# Review of minibinder variants against esterase TesA

The target was esterase TesA from Alphaproteobacteria.

Target sequence: MGFLSEISLFRYGASRALRKLCVAIAASVALTVPALAENITIAALGDSLTQGYGLPQEEGFVPQLQAWLSAQGAEATLINAGVSGDTTAGGLSRVAWTLTDDVDAMIVALGGNDLLRGIAPEVSRANLVGILDAAQQKGVPVMLVGVPAPNNYGPEYKAAFDAIYPELATQYEALHFESFLSAITERQDMQGAMRIYMQPDGIHPSAKGVALIVEAMGPSVLELISRAR

Starting binder sequence: MTEDEKRIKKIEKIINKEFKNGFDINPEKIKQMKEEYGLDDEGMKGVALMFMFGRPELPKNASEEEIKRFREMMKELGKYISF

Every structure and binding outcome here was computed, and none was measured.

## D4L+R71V

In the starting design, the first incumbent, binder Asp4 in helix 1 lay against target Pro200, while Arg71 in helix 4 grazed target Tyr153 and Tyr157. The predicted effect of D4L+R71V on binding was strongly detrimental. The variant could not be placed reliably on the target, so no contacts explained the loss.

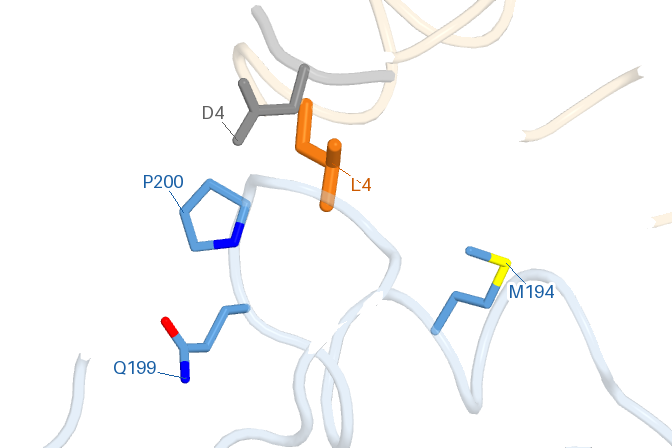
D4L is shown with the old side chain in gray, the new one in orange, and target Met194, Gln199 and Pro200 in blue. The close-ups each come from a single predicted structure, whose polar contacts are dashed; only those that persist from model to model count as bonds in the text.

## R71L+K75L

This variant put leucines in place of two basic helix 4 residues: Arg71, which skimmed target Tyr153 and Tyr157, and Lys75, which skimmed target Leu116 and Arg117. Relative to the incumbent, predicted affinity was sharply lowered. No dependable complex emerged. Exchanging two charges for hydrophobic surface may have disfavored the binding arrangement, but neither change was tested alone.

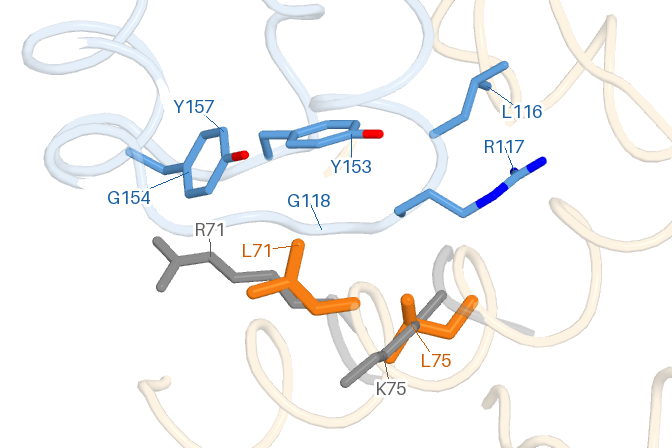
R71L+K75L is shown with target Leu116, Arg117, Tyr153 and Tyr157.

## I67N+I81Y

Binder Ile67 in helix 4 made marginal contact with target Tyr153 and Gly154, and Ile81 in the C-terminal loop rested on target Leu116. With I67N+I81Y in place, the binder was expected to bind far worse, and the starting design stood. The variant's position on the target was uncertain. Either lost hydrophobicity at 67 or added bulk at 81 could have contributed.

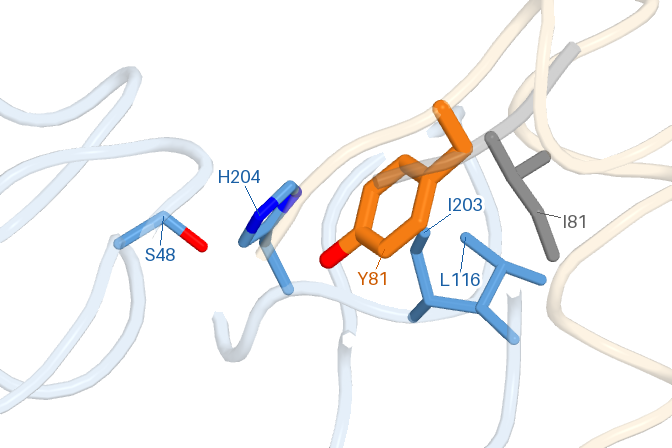
I81Y is shown with target Ser48, Leu116, Ile203 and His204.

## L49S+F53N

Two hydrophobic residues in binder helix 3 became smaller and polar. Leu49 had sat against target Gly202, and Phe53 had brushed target Thr185 and Gly202. The prediction was a large improvement, and this variant became the incumbent.

Ser49 formed a hydrogen bond to the backbone of target Asp201, and Asn53 to that of Gly202. Binder Met52 also gained contacts with target Leu115 and Pro150, and binder Phe23 with target Asn152. The accessible backbone of the Asp201–Gly202 loop probably suited short polar partners better than hydrocarbon, although the credit belonged to the pair.

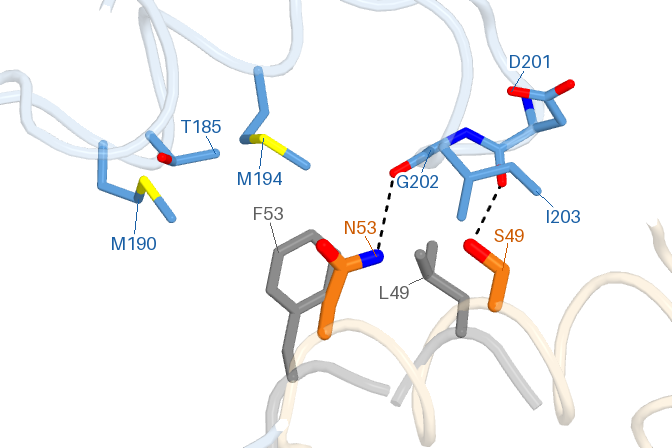
L49S+F53N is shown with target Thr185, Asp201, Gly202 and Ile203.

## F23N+R71E

In the new incumbent, binder loop residue Phe23 leaned on target Asn152. Binder Arg71 lay along target Tyr153 and Tyr157 and hydrogen-bonded to the Tyr153 backbone. The modelled consequence of F23N+R71E for complex formation was a large loss.

Asn23 held no consistent contact, Glu71 only grazed the tyrosines and target Gly154, and binder Ile67 left Gly154. Glutamate cannot donate arginine's hydrogen bond, but its negative charge or the missing ring at 23 may have mattered more.

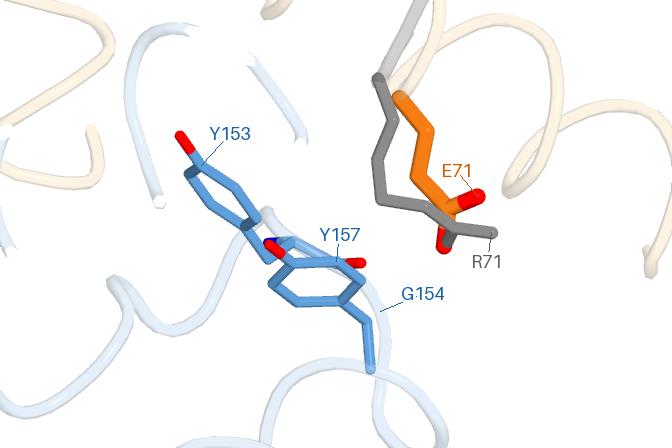
R71E is shown with target Tyr153, Gly154 and Tyr157.

## K75M+F83L

Binder Lys75 contacted target Arg117 and Gly118. The binder's last residue, Phe83, nestled among target Asp47, Leu49, Gly112, Leu116 and Ile203, with backbone hydrogen bonds to Gly85 and Asn113. The computed effect of K75M+F83L on binding was strongly detrimental.

Met75 kept both contacts. Leu83 kept the hydrogen bonds and added bonding to target Ser48, but lost Asp47. Elsewhere, binder Phe23 lost target Asn152, and binder Met52 lost target Pro150. Leucine may have filled the pocket less well than a flat ring, though the change at 75 could not be excluded.

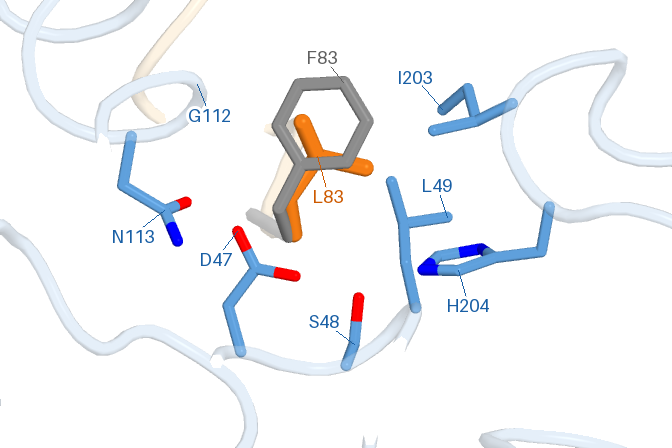
F83L is shown with target Asp47, Ser48, Leu49, Gly112, Asn113 and Ile203.

## M52D+I67W

Binder Met52 in helix 3 covered target Leu115, Leu116 and Pro150, while binder Ile67 met target Gly154. With M52D+I67W, predicted affinity fell far below the incumbent's. The model gave no trustworthy placement. Burying a short carboxylate against that hydrophobic patch would likely be costly, and tryptophan may also have been too large at 67.

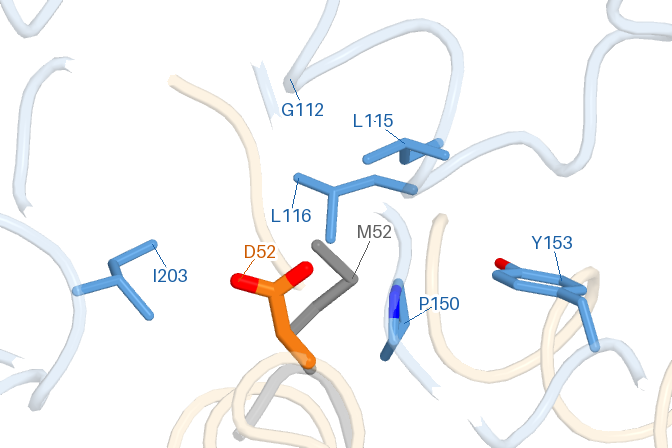
M52D is shown with target Leu115, Leu116, Pro150 and Tyr153.

## P56W+R71I

Binder loop residue Pro56 hydrogen-bonded through its backbone to target Asn152, and Arg71 engaged target Tyr153 and Tyr157. With P56W+R71I in place, the binder was expected to bind about as well, and the incumbent was retained.

Trp56 preserved the backbone bond, while Ile71 touched only Tyr153, without a hydrogen bond. Binder Lys45 gained a salt bridge to target Asp201, and binder Met52 traded target Leu115 for Tyr153. Arginine therefore appeared replaceable here, perhaps because other contacts compensated. Binder Phe23 also lost target Asn152, suggesting that this contact was not essential.

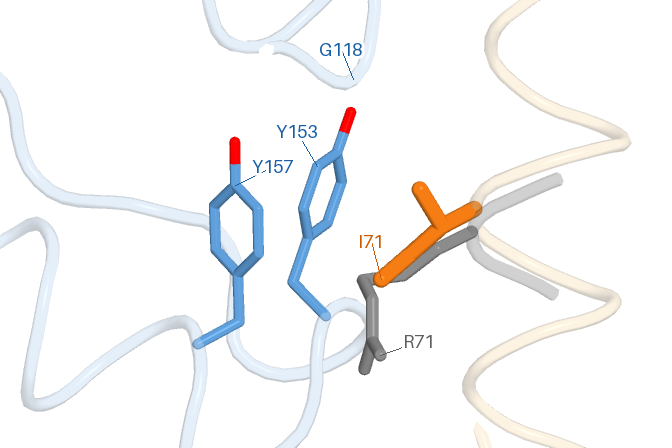
R71I is shown with target Gly118, Tyr153 and Tyr157.

## F70W+F83V

This variant enlarged Phe70, which lay in binder helix 4 against target Asn152 and Tyr153, and shrank Phe83 in the target's pocket. The predicted result was a large regression from the incumbent.

Trp70 hydrogen-bonded to the Asn152 backbone but lost Tyr153, and binder Arg71 lost its bond to that tyrosine. Val83 retained its backbone bonds yet no longer reached target Leu49, Leu116 or Ile203. Lost hydrophobic contact at one or both sites probably outweighed the new bond.

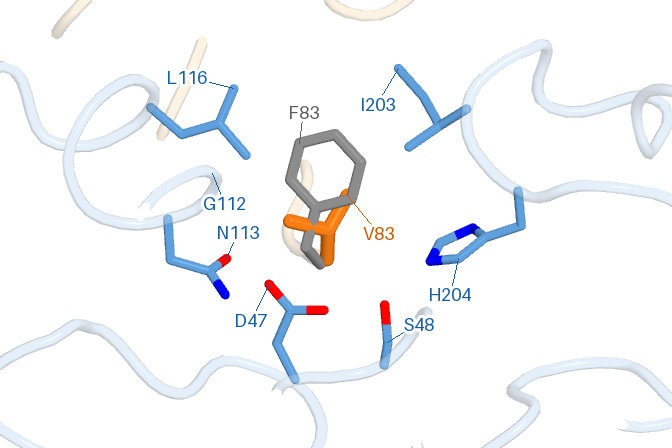
F83V is shown with target Asp47, Gly112, Asn113, Leu116 and Ile203.

## G46L+G78S

Two binder glycines received side chains. Gly46 in helix 3 had no lasting target contact, and Gly78 in helix 4 just reached target Leu116. The modelled consequence for complex formation was a gain, and G46L+G78S was carried into the incumbent.

Leu46 and neighboring binder Lys45 now lay against target Asp201, and Ser78 settled onto Leu116. The new side chains plausibly filled gaps, and replacing flexible glycines may have steadied both helices. Their separate contributions were not resolved.

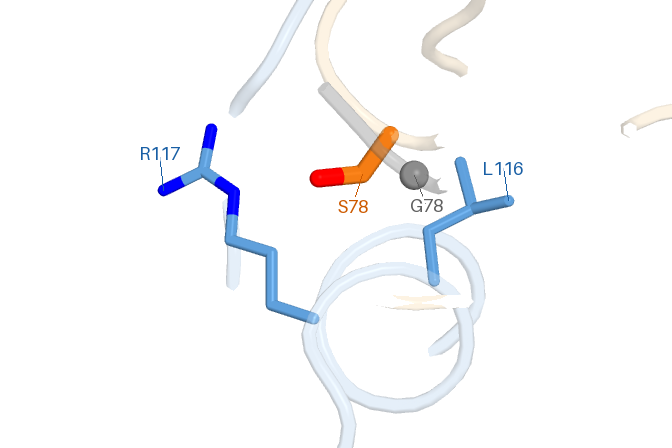
G78S is shown with target Leu116 and Arg117.

## I81M+F83Y

In the binder's tail, Ile81 spanned target Leu116 and Ile203, both of which also lined the pocket holding Phe83. The predicted effect of I81M+F83Y on binding was strongly detrimental.

Both new residues kept the old contacts, and Tyr83 added backbone bonding to target Ser48, although binder Lys45 left target Asp201. These contacts did not explain so large a drop. A buried tyrosine hydroxyl and methionine's greater flexibility were possible costs.

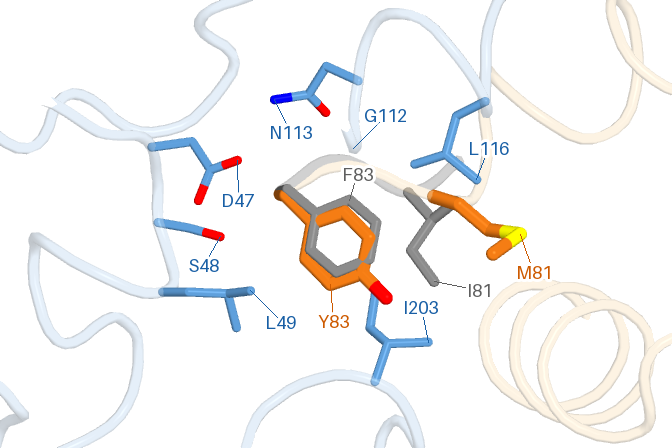
I81M+F83Y is shown with target Asp47, Ser48, Leu49, Leu116 and Ile203.

## F70H+I81V

Binder Phe70, against target Asn152 and Tyr153, became histidine, and binder Ile81, against target Leu116 and Ile203, became valine. Relative to the incumbent, computed affinity was greatly lowered.

Val81 kept both partners, whereas His70 retained only a faint contact with Asn152. Binder Lys45 and Lys75 also lost target Asp201 and Arg117, respectively. The smaller, more polar ring seemed the likelier cause, but it was not isolated.

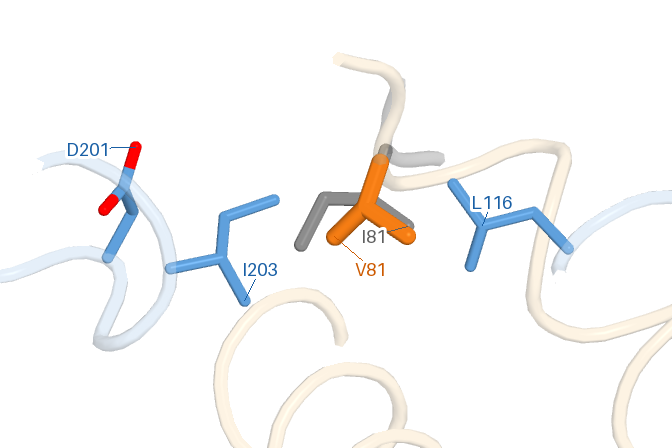
I81V is shown with target Leu116, Asp201 and Ile203.

## G54V+S82A

Both changes fell in binder loops. Gly54 lightly touched target Pro150 and Asn152, and the Ser82 backbone hydrogen-bonded to target His204. With G54V+S82A in place, the binder was expected to bind worse.

Ala82 kept the bond, and Val54 found no stable partner. Contacts shifted elsewhere: binder Ser49, Met52 and Asn53 gained some, while Asp4, Phe23 and Lys45 lost theirs. Valine may have distorted a turn suited to glycine, though the contacts offered no clear explanation.

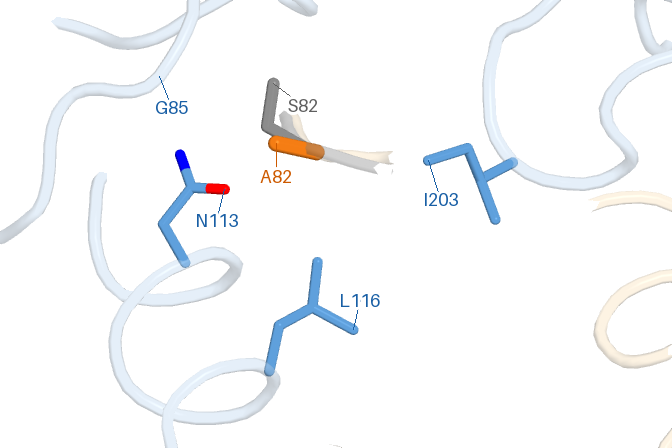
S82A is shown with target Gly85, Asn113, Leu116 and Ile203.

## G54K+F70T

Here lysine replaced binder Gly54, at the fringe of target Pro150 and Asn152, and threonine replaced the Phe70 ring on target Asn152 and Tyr153. The prediction was a large regression from the incumbent.

Lys54 made no persistent contact. Thr70 hydrogen-bonded to the Asn152 backbone but lost Tyr153. Binder Arg55 gained a bond to Asn152, while binder Phe51 lost one. New polar contacts apparently could not replace the ring, although losing the glycine may also have hurt.

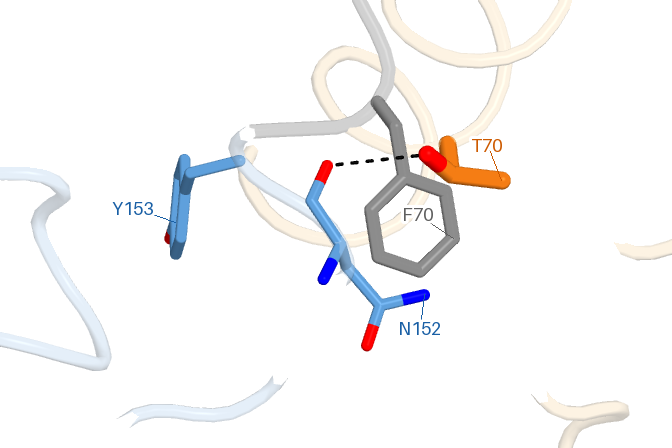
F70T is shown with target Asn152 and Tyr153.

## R55G+F70D

Binder loop residue Arg55 only brushed target Asn152, whereas Phe70 rested on both Asn152 and Tyr153. The modelled consequence of R55G+F70D for complex formation was a large loss.

Gly55 did not engage the target consistently. Asp70 hydrogen-bonded to Asn152 but missed Tyr153, binder Phe51 again lost its backbone bond, and binder Met52 lost target Leu115. Every replacement of Phe70 gave up Tyr153, which suggested that this contact mattered, though each came with a second change.

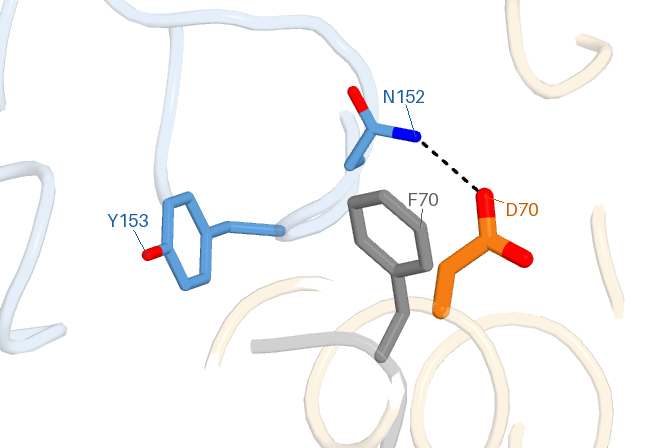
F70D is shown with target Asn152 and Tyr153.

## K9R+N53E

Binder Lys9 in helix 1 had no regular target partner, while Asn53 hydrogen-bonded to the backbone of target Gly202. The predicted effect of K9R+N53E on binding was detrimental, and the incumbent stood.

Arg9 just reached target Gln191. Glu53 lost the bond and merely skirted target Met194 and Gly202, and binder Ile81 lost target Leu116. Position 53 probably benefited from a hydrogen-bond donor, which asparagine's side chain offers and those of glutamate and phenylalanine do not.

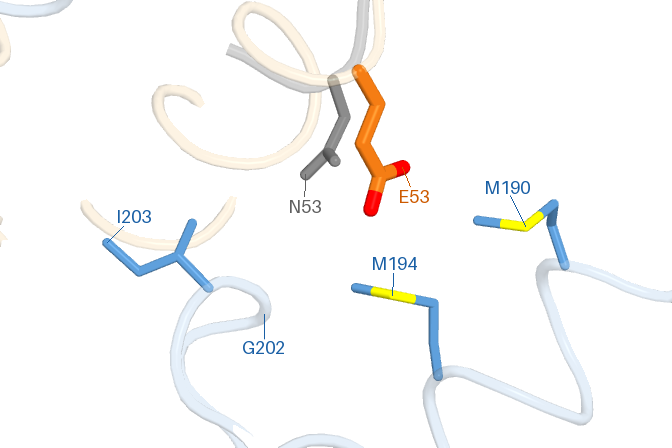
N53E is shown with target Met190, Met194, Gly202 and Ile203.

## G46L+L49S+F53N+G78S

The best design overall carried these four changes. It had a confidently modelled interface and was predicted to bind far better than the start.

Final binder sequence: MTEDEKRIKKIEKIINKEFKNGFDINPEKIKQMKEEYGLDDEGMKLVASMFMNGRPELPKNASEEEIKRFREMMKELSKYISF

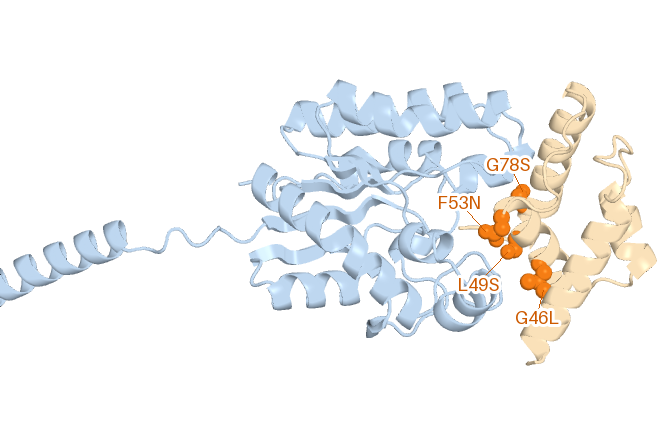
The whole final complex is shown with the target in pale blue, the binder in pale orange, and side chains that differ from the start as orange spheres.

The predictions favored short polar side chains facing the backbone of target Asp201 and Gly202, namely binder Ser49 and Asn53. They also favored Leu46 and Ser78, taken together, over helical glycines beside target Asp201 and Leu116.

Elsewhere they favored keeping closely fitted hydrophobic residues: binder Phe83 in the pocket lined by target Leu49, Leu116 and Ile203, with binder Ile81 alongside; binder Met52 on target Leu115, Leu116 and Pro150; and binder Phe70 on target Asn152 and Tyr153. Binder positions 56 and 82 bonded through their backbones and kept those bonds when changed. Position 71 tolerated isoleucine alongside Trp56, whereas variants with valine, leucine or glutamate there fared far worse.

The predictions disfavored variants with acidic residues at binder positions 52, 53, 70 or 71, larger residues at Gly54, or even conservative replacements of Phe70, Ile81 and Phe83. Added hydrogen bonds did not rescue variants that lost either phenylalanine. Because all changes came in pairs, each single-position preference remained an inference.